# Sixteen-carbon chains aside

A tryptophan ends the chain of this target, a DUF4258 domain-containing protein from Ureaplasma diversum. Its broad ring belongs to a site that also includes a loop, several strands and a helical patch of histidine and arginine. The binder is a helical minibinder of 92 residues. All structures and mutation effects here come from computation, and none from experiment.

Target sequence: MSYYGIIKYKLTDHAISRLKQREPKFKDMSNIMISAHINQRLNNIRPAYTDTNGYLVYIDPYNHGYSFLINQDNIVITYTKRSINKGDFYAKRRW

Starting binder: NNARRDRRRMIRLLRQMERILIRLLRRLGNEGAAAAVAAGAGGDSDAQLARRYRRIKRYVDRLAQRTDDPDVDIALFLLDEYEAVLARYRAQ

Predicted structure:
Amino acid sequence: MSYYGIIKYKLTDHAISRLKQREPKFKDMSNIMISAHINQRLNNIRPAYTDTNGYLVYIDPYNHGYSFLINQDNIVITYTKRSINKGDFYAKRRW
Amino acid sequence: NNARRDRRRMIRLLRQMERILIRLLRRLGNEGAAAAVAAGAGGDSDAQLARRYRRIKRYVDRLAQRTDDPDVDIALFLLDEYEAVLARYRAQ
């Protein structure tokens, strides 16, 4: 696989800010390097589910406590903590 | 044309944020705040849009200090988008 991998997902400024906030290693990277790194994480996985707002939820394979929320146009809206509220989460899935 | 498009996007963003905020406030048991947001939703005059924005921002900023719920993070993203569109709208 090439070093530059396929760039499929576009990161919003909000998502980049959240990534830097939650993973300090990104603070020393350019936005281009962050984009390449995140696309490496995302290109080999499938979305876990669609949330109630219609965003595709991709569990971060490097940090299962966090997920990428991605819209239909492959734009990464944010990087956020997963809901662990079992009742709330399972109710949405069953409805 | 550009102003009309920006204004429609502002209205859509406000509606989306209001839906998210109402659901979040109800989930947290704050039915009073949820009712206030719902009662204030609607109306598309500039004054009404500004009033809706100020209410949404106040609640979202407070909730961001109190909870890690992903809906708060989505609302913060939508607020950033709204503020960018508003700035573009005002420059016209």
């Amino acid at each position: 696989m090439s070093y530059y991998g396929i760039i499929k997902y576009k990161l919003t400024d909000h998502a980049i800010s959240r990534l830097k906030q939650r993973e300090p290693k990104f603070k020393d990277m350019s936005n281009i390097m962050i984009s390449a790194h995140i696309n490496q994480r995302l290109n080999n996985i499938r979305p876990a589910y669609t949330d109630t707002n219609g965003y595709l939820v991709y569990i971060d394979p490097y940090n299962h406590g966090y997920s990428f929320l991605i819209n239909q146009d492959n734009i990464v809206i944010t990087y956020t903590k997963r809901s662990i509220n079992k009742g709330d989460f399972y109710a949405k899935r069953r409805w | 044309n550009n102003a009309r498009r920006d204004r429609r996007r502002m209205i859509r963003l406000l509606r989306q944020m209001e839906r998210i905020l109402i659901r979040l406030l109800r989930r947290l048991g704050n039915e009073g705040a949820a009712a206030a947001v719902a009662a204030g939703a609607g109306g598309d005059s500039d004054a009404q849009l500004a009033r809706r924005y100020r209410r949404i921002k106040r609640y979202v900023d407070r909730l961001a200090q109190r909870t890690d719920d992903p809906d708060v993070d989505i609302a913060l993203f939508l607020l950033d988008e709204y503020e960018a569109v508003l700035a573009r709208y005002r420059a016209q």

At the start, the binder's fourth helix supplies much of the interface. Its Phe77 rests against target Thr12, His14 and Ile77, its Ile74 against target Tyr55 and Leu69, and its Asp73 pairs with target Arg18. Each variant is built from and compared with the working design, the best one so far.

## Arg23 to Leu and Phe77 to Met

Are Arg23 to Leu and Phe77 to Met a good idea or a bad idea for binding?

Result: A bad idea; predicted binding drops sharply.

Binder Arg23, in the first helix, hydrogen-bonds to target Asn53, which a leucine side chain cannot do. Methionine replaces the flat ring at 77 with a flexible chain. The variant finds no reliable placement on the target, and either mutation could be responsible.

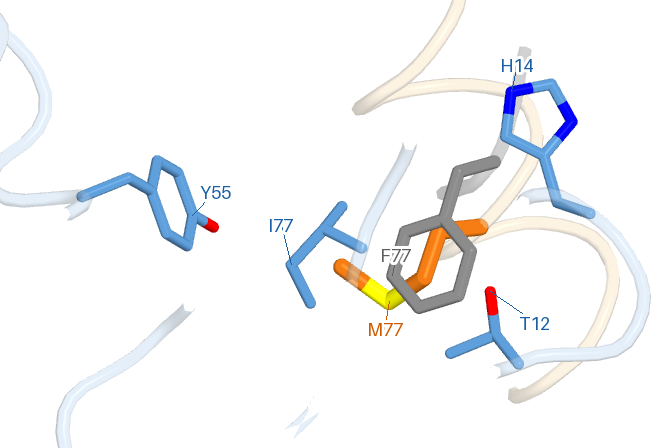
Phe77 to Met near target Thr12, His14, Tyr55 and Ile77, with the old side chain gray, the new one orange and target residues blue. Here and below, any dashes link polar atoms that lie close in one sampled model; the text follows the consensus of the predictions, so the two can differ.

## Phe77 to Arg

What is the predicted effect of Phe77 to Arg on binding?

Result: Negative, and strongly so.

The model can no longer dock the binder convincingly. Arginine brings a charge to where phenylalanine packs against target Thr12, His14 and Ile77, and probably suits that partly nonpolar surface less well than a ring.

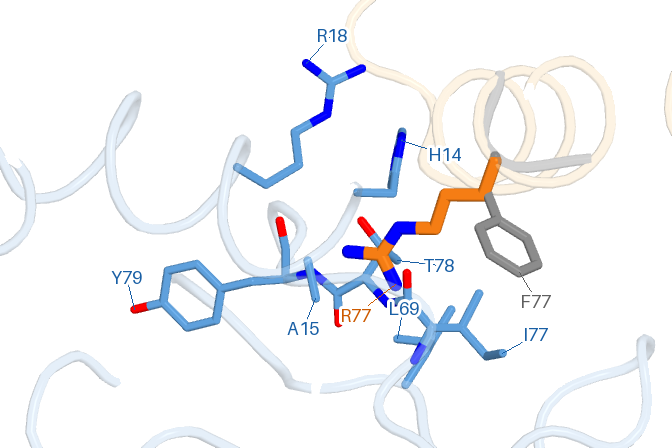
Phe77 to Arg, laid onto the earlier pose, near target His14, Arg18 and Ile77.

## Asp71 to Glu and Ile74 to Arg

At a best estimate, do Asp71 to Glu and Ile74 to Arg strengthen, weaken or preserve binding?

Result: They weaken it greatly, by this estimate.

Both lie in the fourth helix. Glutamate lengthens the side chain that hydrogen-bonds to target Asn53, while arginine puts a long, charged group where isoleucine meets target Tyr55 and Leu69. No dependable pose emerges. Burying that charge is a plausible cause, but neither mutation is tested alone.

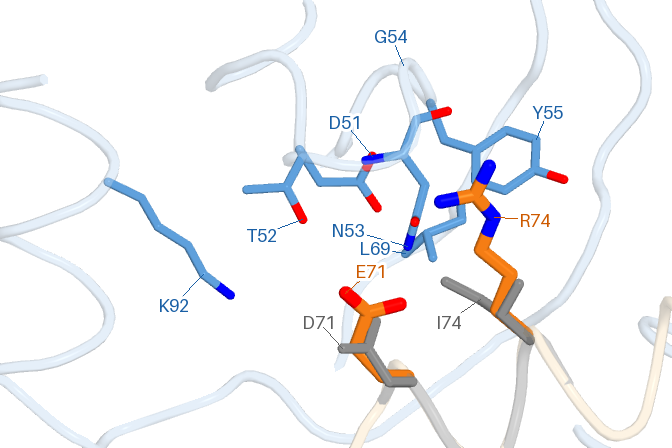
Asp71 to Glu and Ile74 to Arg, laid onto the earlier pose, near target Asn53, Tyr55 and Leu69.

## Arg23 to Lys and Phe77 to Asn

Is pairing Arg23 to Lys with Phe77 to Asn a good idea?

Result: No; modelled binding falls steeply.

Lysine keeps the positive charge near target Asn53, with a different reach. Asparagine is small and polar, and cannot cover the surface beneath Phe77. Losing the ring seems the more disruptive change, though the uncertain pose cannot confirm it.

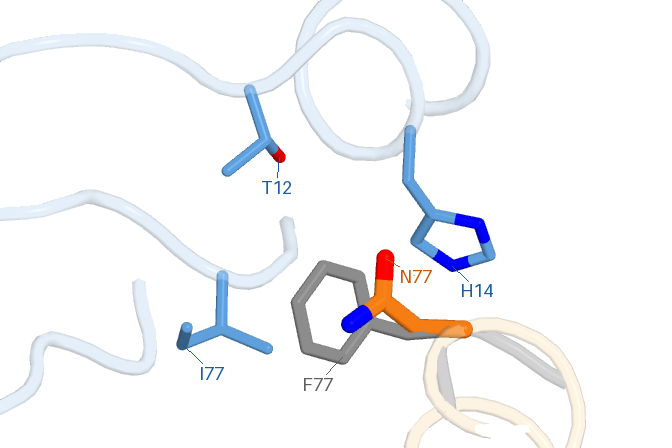
Phe77 to Asn, laid onto the earlier pose, near target Thr12, His14 and Ile77.

## Asp73 to His

What, does Asp73 to His do to predicted binding?

Result: Negative, by a wide margin.

Binder Asp73 forms a salt bridge with target Arg18, hydrogen-bonds to His14 and Thr78, and packs against Thr80. Histidine is bulkier and lacks the negative charge, and the variant has no trustworthy pose. This positive patch appears to need a compact acid.

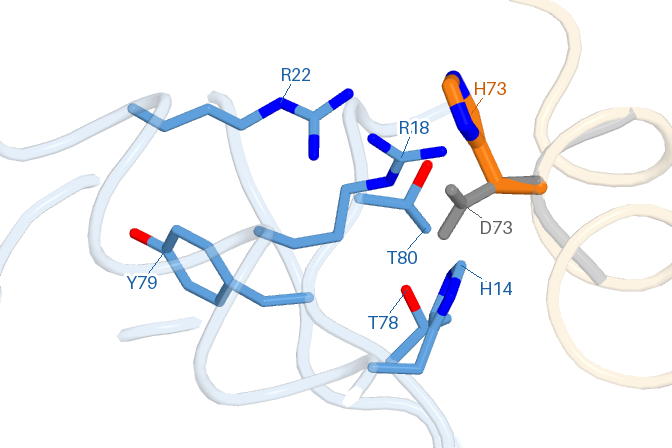
Asp73 to His, laid onto the earlier pose, near target His14, Arg18, Arg22 and Thr78.

## Leu76 to Ser

Should Leu76 to Ser strengthen, weaken or preserve binding?

Result: Strengthen it, by this estimate. Ser76 enters the working design.

Leucine, in the fourth helix, only grazes target His14 and Arg18, whereas serine hydrogen-bonds to both. The backbone of binder Phe77 also gains a hydrogen bond to His14, although Asp73 loses its packing on Arg18. A small hydroxyl seems to suit these polar neighbors better than hydrocarbon.

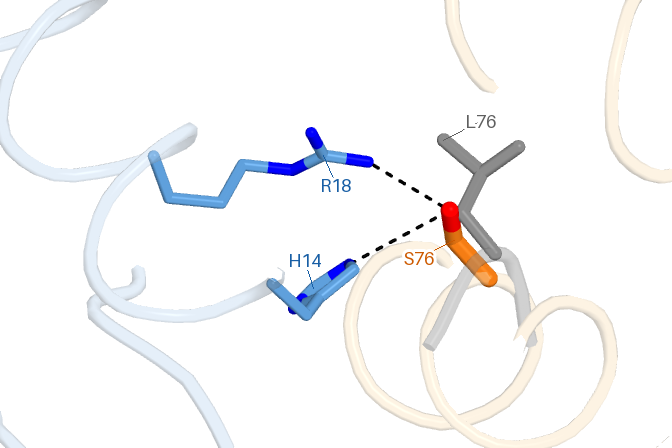
Leu76 to Ser beside target His14 and Arg18.

## Gly29 to Asp and Phe77 to Ala

Gly29 to Asp with Phe77 to Ala: good idea or bad?

Result: Bad; predicted affinity drops.

Binder loop position 29 makes no lasting target contact with either residue. Alanine at 77 still touches target His14 but loses Thr12, Ile77 and the backbone hydrogen bond. Binder Asp73 also loses a salt bridge to target Arg22, and new hydrogen bonds elsewhere do not compensate. The missing ring is the likelier cause, though Asp29 could affect the loop.

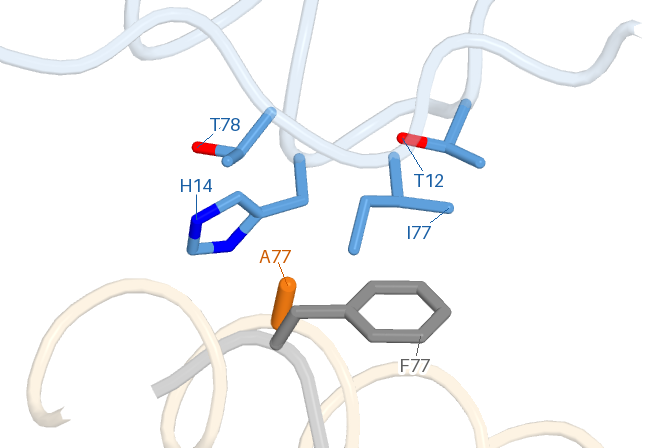
Phe77 to Ala near target Thr12, His14, Ile77 and Thr78.

## Phe77 to Leu

What verdict describes the expected effect of Phe77 to Leu on binding?

Result: Negative, severely so.

Leucine is hydrophobic, yet with it the binder has no credible docked position. This suggests that target Thr12, His14 and Ile77 favor a flat aromatic face specifically. The contacts do not explain why the alanine variant suffers less.

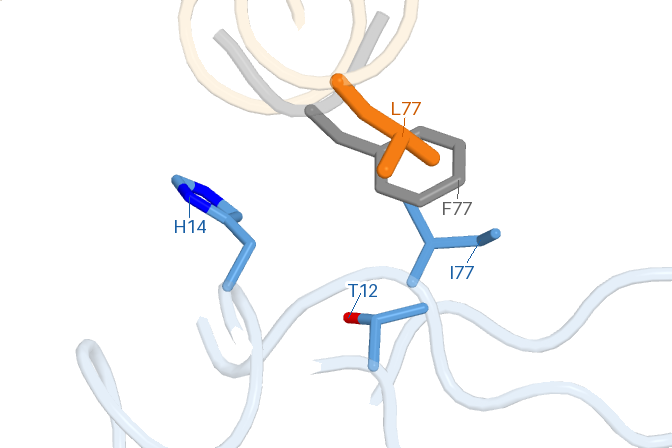
Phe77 to Leu near target Thr12, His14 and Ile77.

## Leu28 to Ile and Tyr59 to Leu

What is the best estimate for Leu28 to Ile with Tyr59 to Leu: stronger, weaker or unchanged binding?

Result: Weaker, in the prediction.

Position 28, in the binder's first helix, trades contact with target Tyr90 for Trp95. In the third helix, Tyr59 packs on Trp95, but leucine does not hold that contact. Binder Ser76 also loses its hydrogen bond to target His14. Removing an aromatic partner of the tryptophan may matter, but the two mutations cannot be separated.

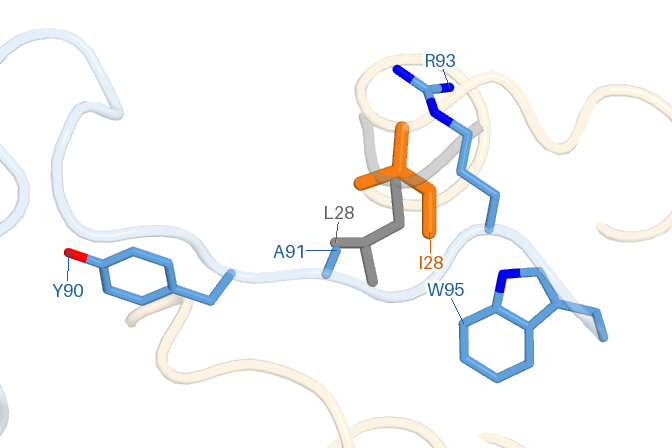
Leu28 to Ile near target Tyr90, Ala91, Arg93 and Trp95.

## Thr67 to Trp

Is Thr67 to Trp a good or a bad idea for binding?

Result: A bad one; computed affinity declines.

Threonine, in a binder loop, just brushes target Phe89, while tryptophan packs on Ile84, Phe89 and Lys92. However, binder Asp68 switches its salt bridge from target Lys81 to Arg22, and Ser76 and the Phe77 backbone lose their hydrogen bonds to target His14. The large ring apparently gains local contact by disturbing the interface elsewhere.

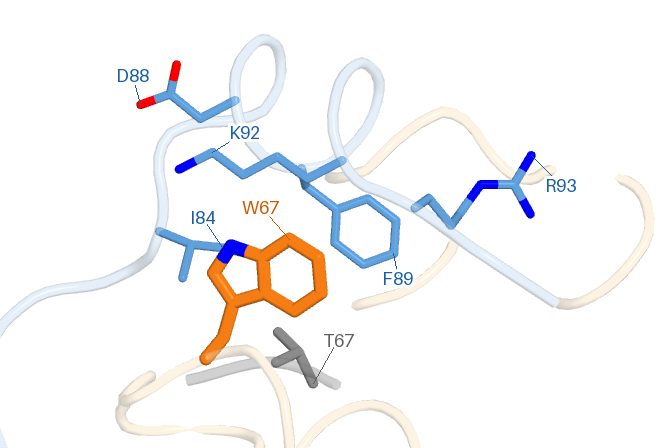
Thr67 to Trp among target Ile84, Phe89 and Lys92.

## Asn30 to Leu and Asp68 to Ser

How do Asn30 to Leu and Asp68 to Ser affect predicted binding?

Result: Positively. Both join the working design.

Both sit in binder loops. Leu30 keeps asparagine's contact with target Trp95 and adds Phe89, a natural match for a nonpolar side chain. Ser68 gives up the salt bridge to target Lys81 and contact with Phe89, but still packs on Lys81 and hydrogen-bonds to Asp88, which an aspartate would tend to repel. Binder Leu28 and Arg66 also gain packing on Phe89. The credit belongs to the pair.

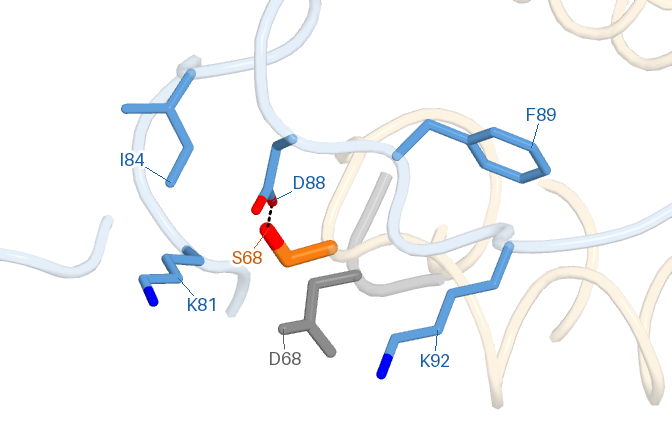
Asp68 to Ser near target Lys81, Asp88 and Phe89.

## Phe77 to Tyr

Is Phe77 to Tyr expected to strengthen, weaken or preserve binding?

Result: Preserve it, by this estimate. The working design keeps Phe77.

Tyrosine retains the packing on target Thr12, His14 and Ile77 and the backbone hydrogen bond to His14. Its hydroxyl adds no contact, which fits the idea that the ring does the work.

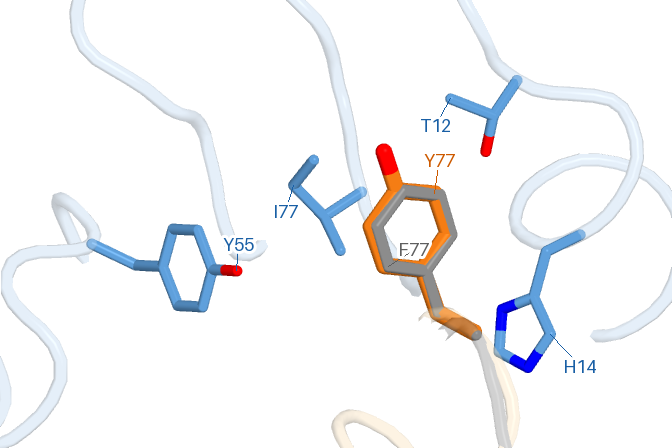
Phe77 to Tyr near target Thr12, His14, Tyr55 and Ile77.

## Arg62 to Tyr

How about Arg62 to Tyr: good idea or bad?

Result: Bad; the model expects weaker binding.

Binder Arg62, in the third helix, packs on target Trp95 and hydrogen-bonds to its backbone. Tyrosine sustains neither contact, and the pose shifts: binder Leu25 leaves Trp95, while Leu28 and Leu30 leave target Phe89. Arginine's reach and hydrogen bonding probably help hold the target's tail in place.

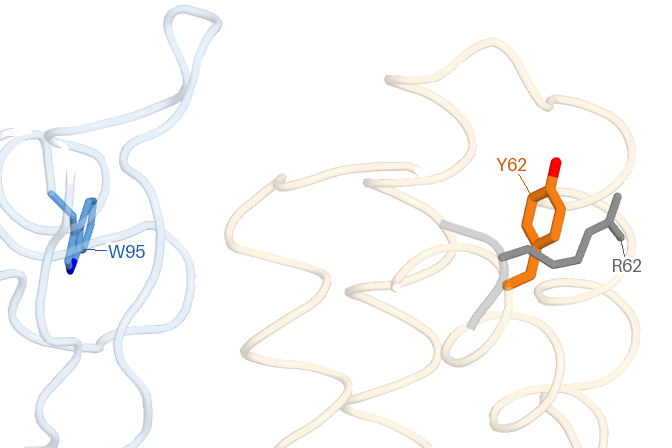
Arg62 to Tyr beside target Trp95.

## Ile74 to Val

What is the effect of Ile74 to Val on modelled binding?

Result: Positive. Val74 is carried forward.

Valine, one carbon smaller, keeps target Tyr55 and loses Leu69. Elsewhere, binder Thr67 gains packing on target Phe89, and Ser76 on His14. The smaller side chain may let the helix settle more comfortably, though its own contacts do not explain the gain.

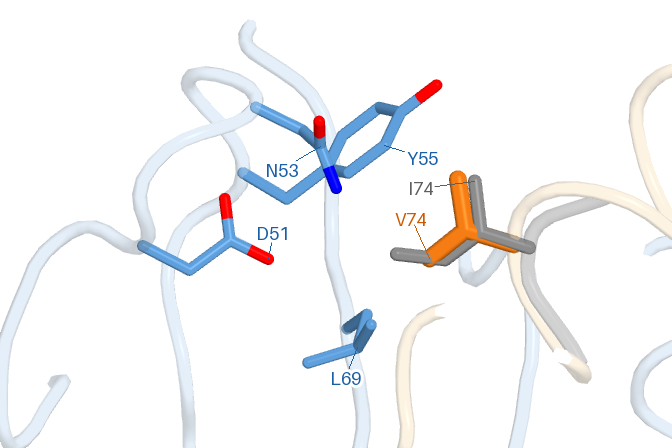
Ile74 to Val near target Asn53, Tyr55 and Leu69.

## Arg66 to Glu and Phe77 to Tyr

Do Arg66 to Glu and Phe77 to Tyr, as best one can estimate, strengthen, weaken or preserve binding?

Result: They are predicted to strengthen it. The working design takes both.

Binder Glu66, in the third helix, keeps arginine's packing on target Phe89 and Trp95 and its backbone hydrogen bond with Tyr90. It adds packing on Tyr90 and Ala91, and hydrogen bonds to Trp95 and the Lys92 backbone. Glutamate can accept hydrogen bonds where arginine only donates, and it complements this basic tail. Binder Arg62 also bonds to the backbone of target Arg93, despite their like charges.

Tyr77 keeps phenylalanine's contacts and is neutral alone in the earlier variant, so Glu66 is the likely source of the gain.

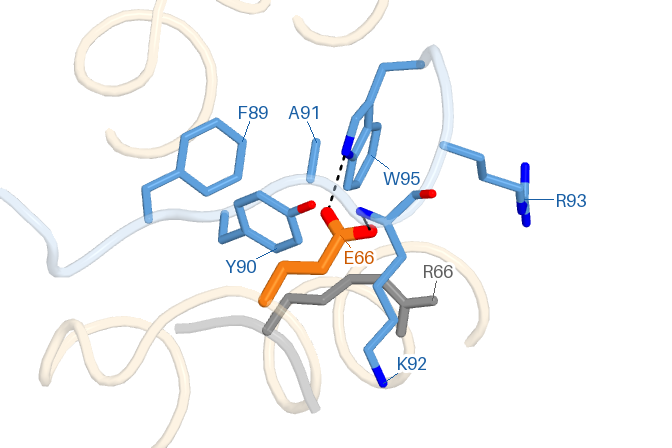
Arg66 to Glu among target Phe89, Tyr90, Ala91, Lys92 and Trp95.

## Ser68 to Thr

Is Ser68 to Thr a good idea or a bad idea?

Result: Neither, really; predicted binding holds steady, and Ser68 stays.

Threonine also packs on target Lys81 and hydrogen-bonds to Asp88. The shared hydroxyl seems sufficient, with the extra methyl making little difference.

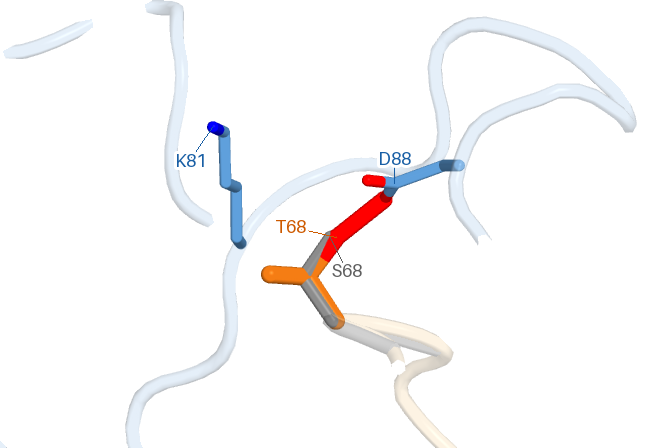
Ser68 to Thr beside target Lys81 and Asp88.

## What the target wants from a binder

The best design overall carries Asn30 to Leu, Arg66 to Glu, Asp68 to Ser, Ile74 to Val, Leu76 to Ser and Phe77 to Tyr. It is predicted to bind far better than the start, with a confidently modelled interface.

Best binder: NNARRDRRRMIRLLRQMERILIRLLRRLGLEGAAAAVAAGAGGDSDAQLARRYRRIKRYVDRLAQETSDPDVDVASYLLDEYEAVLARYRAQ

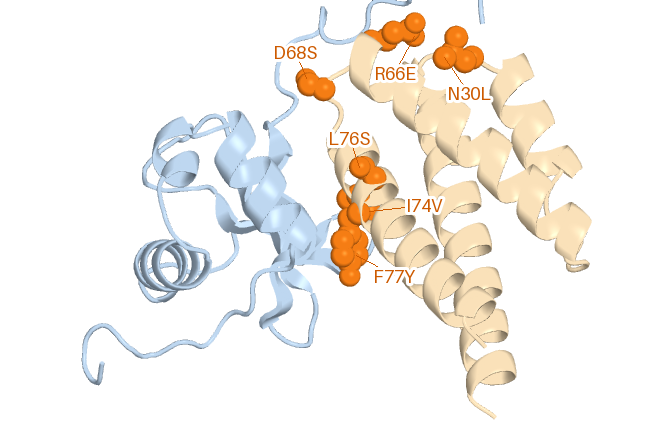
The whole complex, with the target pale blue, the binder pale orange and side chains that differ from the start as orange spheres.

On the binder's fourth helix, the predictions favor Phe or Tyr at 77 against target Thr12, His14 and Ile77, and a small hydrophobe at 74 against Tyr55. They favor aspartate at 73, facing target Arg18 and Arg22, and serine at 76, bonding to His14 and Arg18.

Around target Phe89 and Trp95, they favor nonpolar packing from binder Leu28, Leu30 and Tyr59, with hydrogen bonds from Arg62 and Glu66, although the first three are never varied alone. A small hydroxyl at 68 suits target Asp88.

The predictions argue against a nonaromatic residue at 77, histidine at 73, tryptophan at 67 and tyrosine at 62, and less certainly against arginine at 74. They favor side chains whose shape and chemistry match their neighbors while leaving the rest of the interface undisturbed.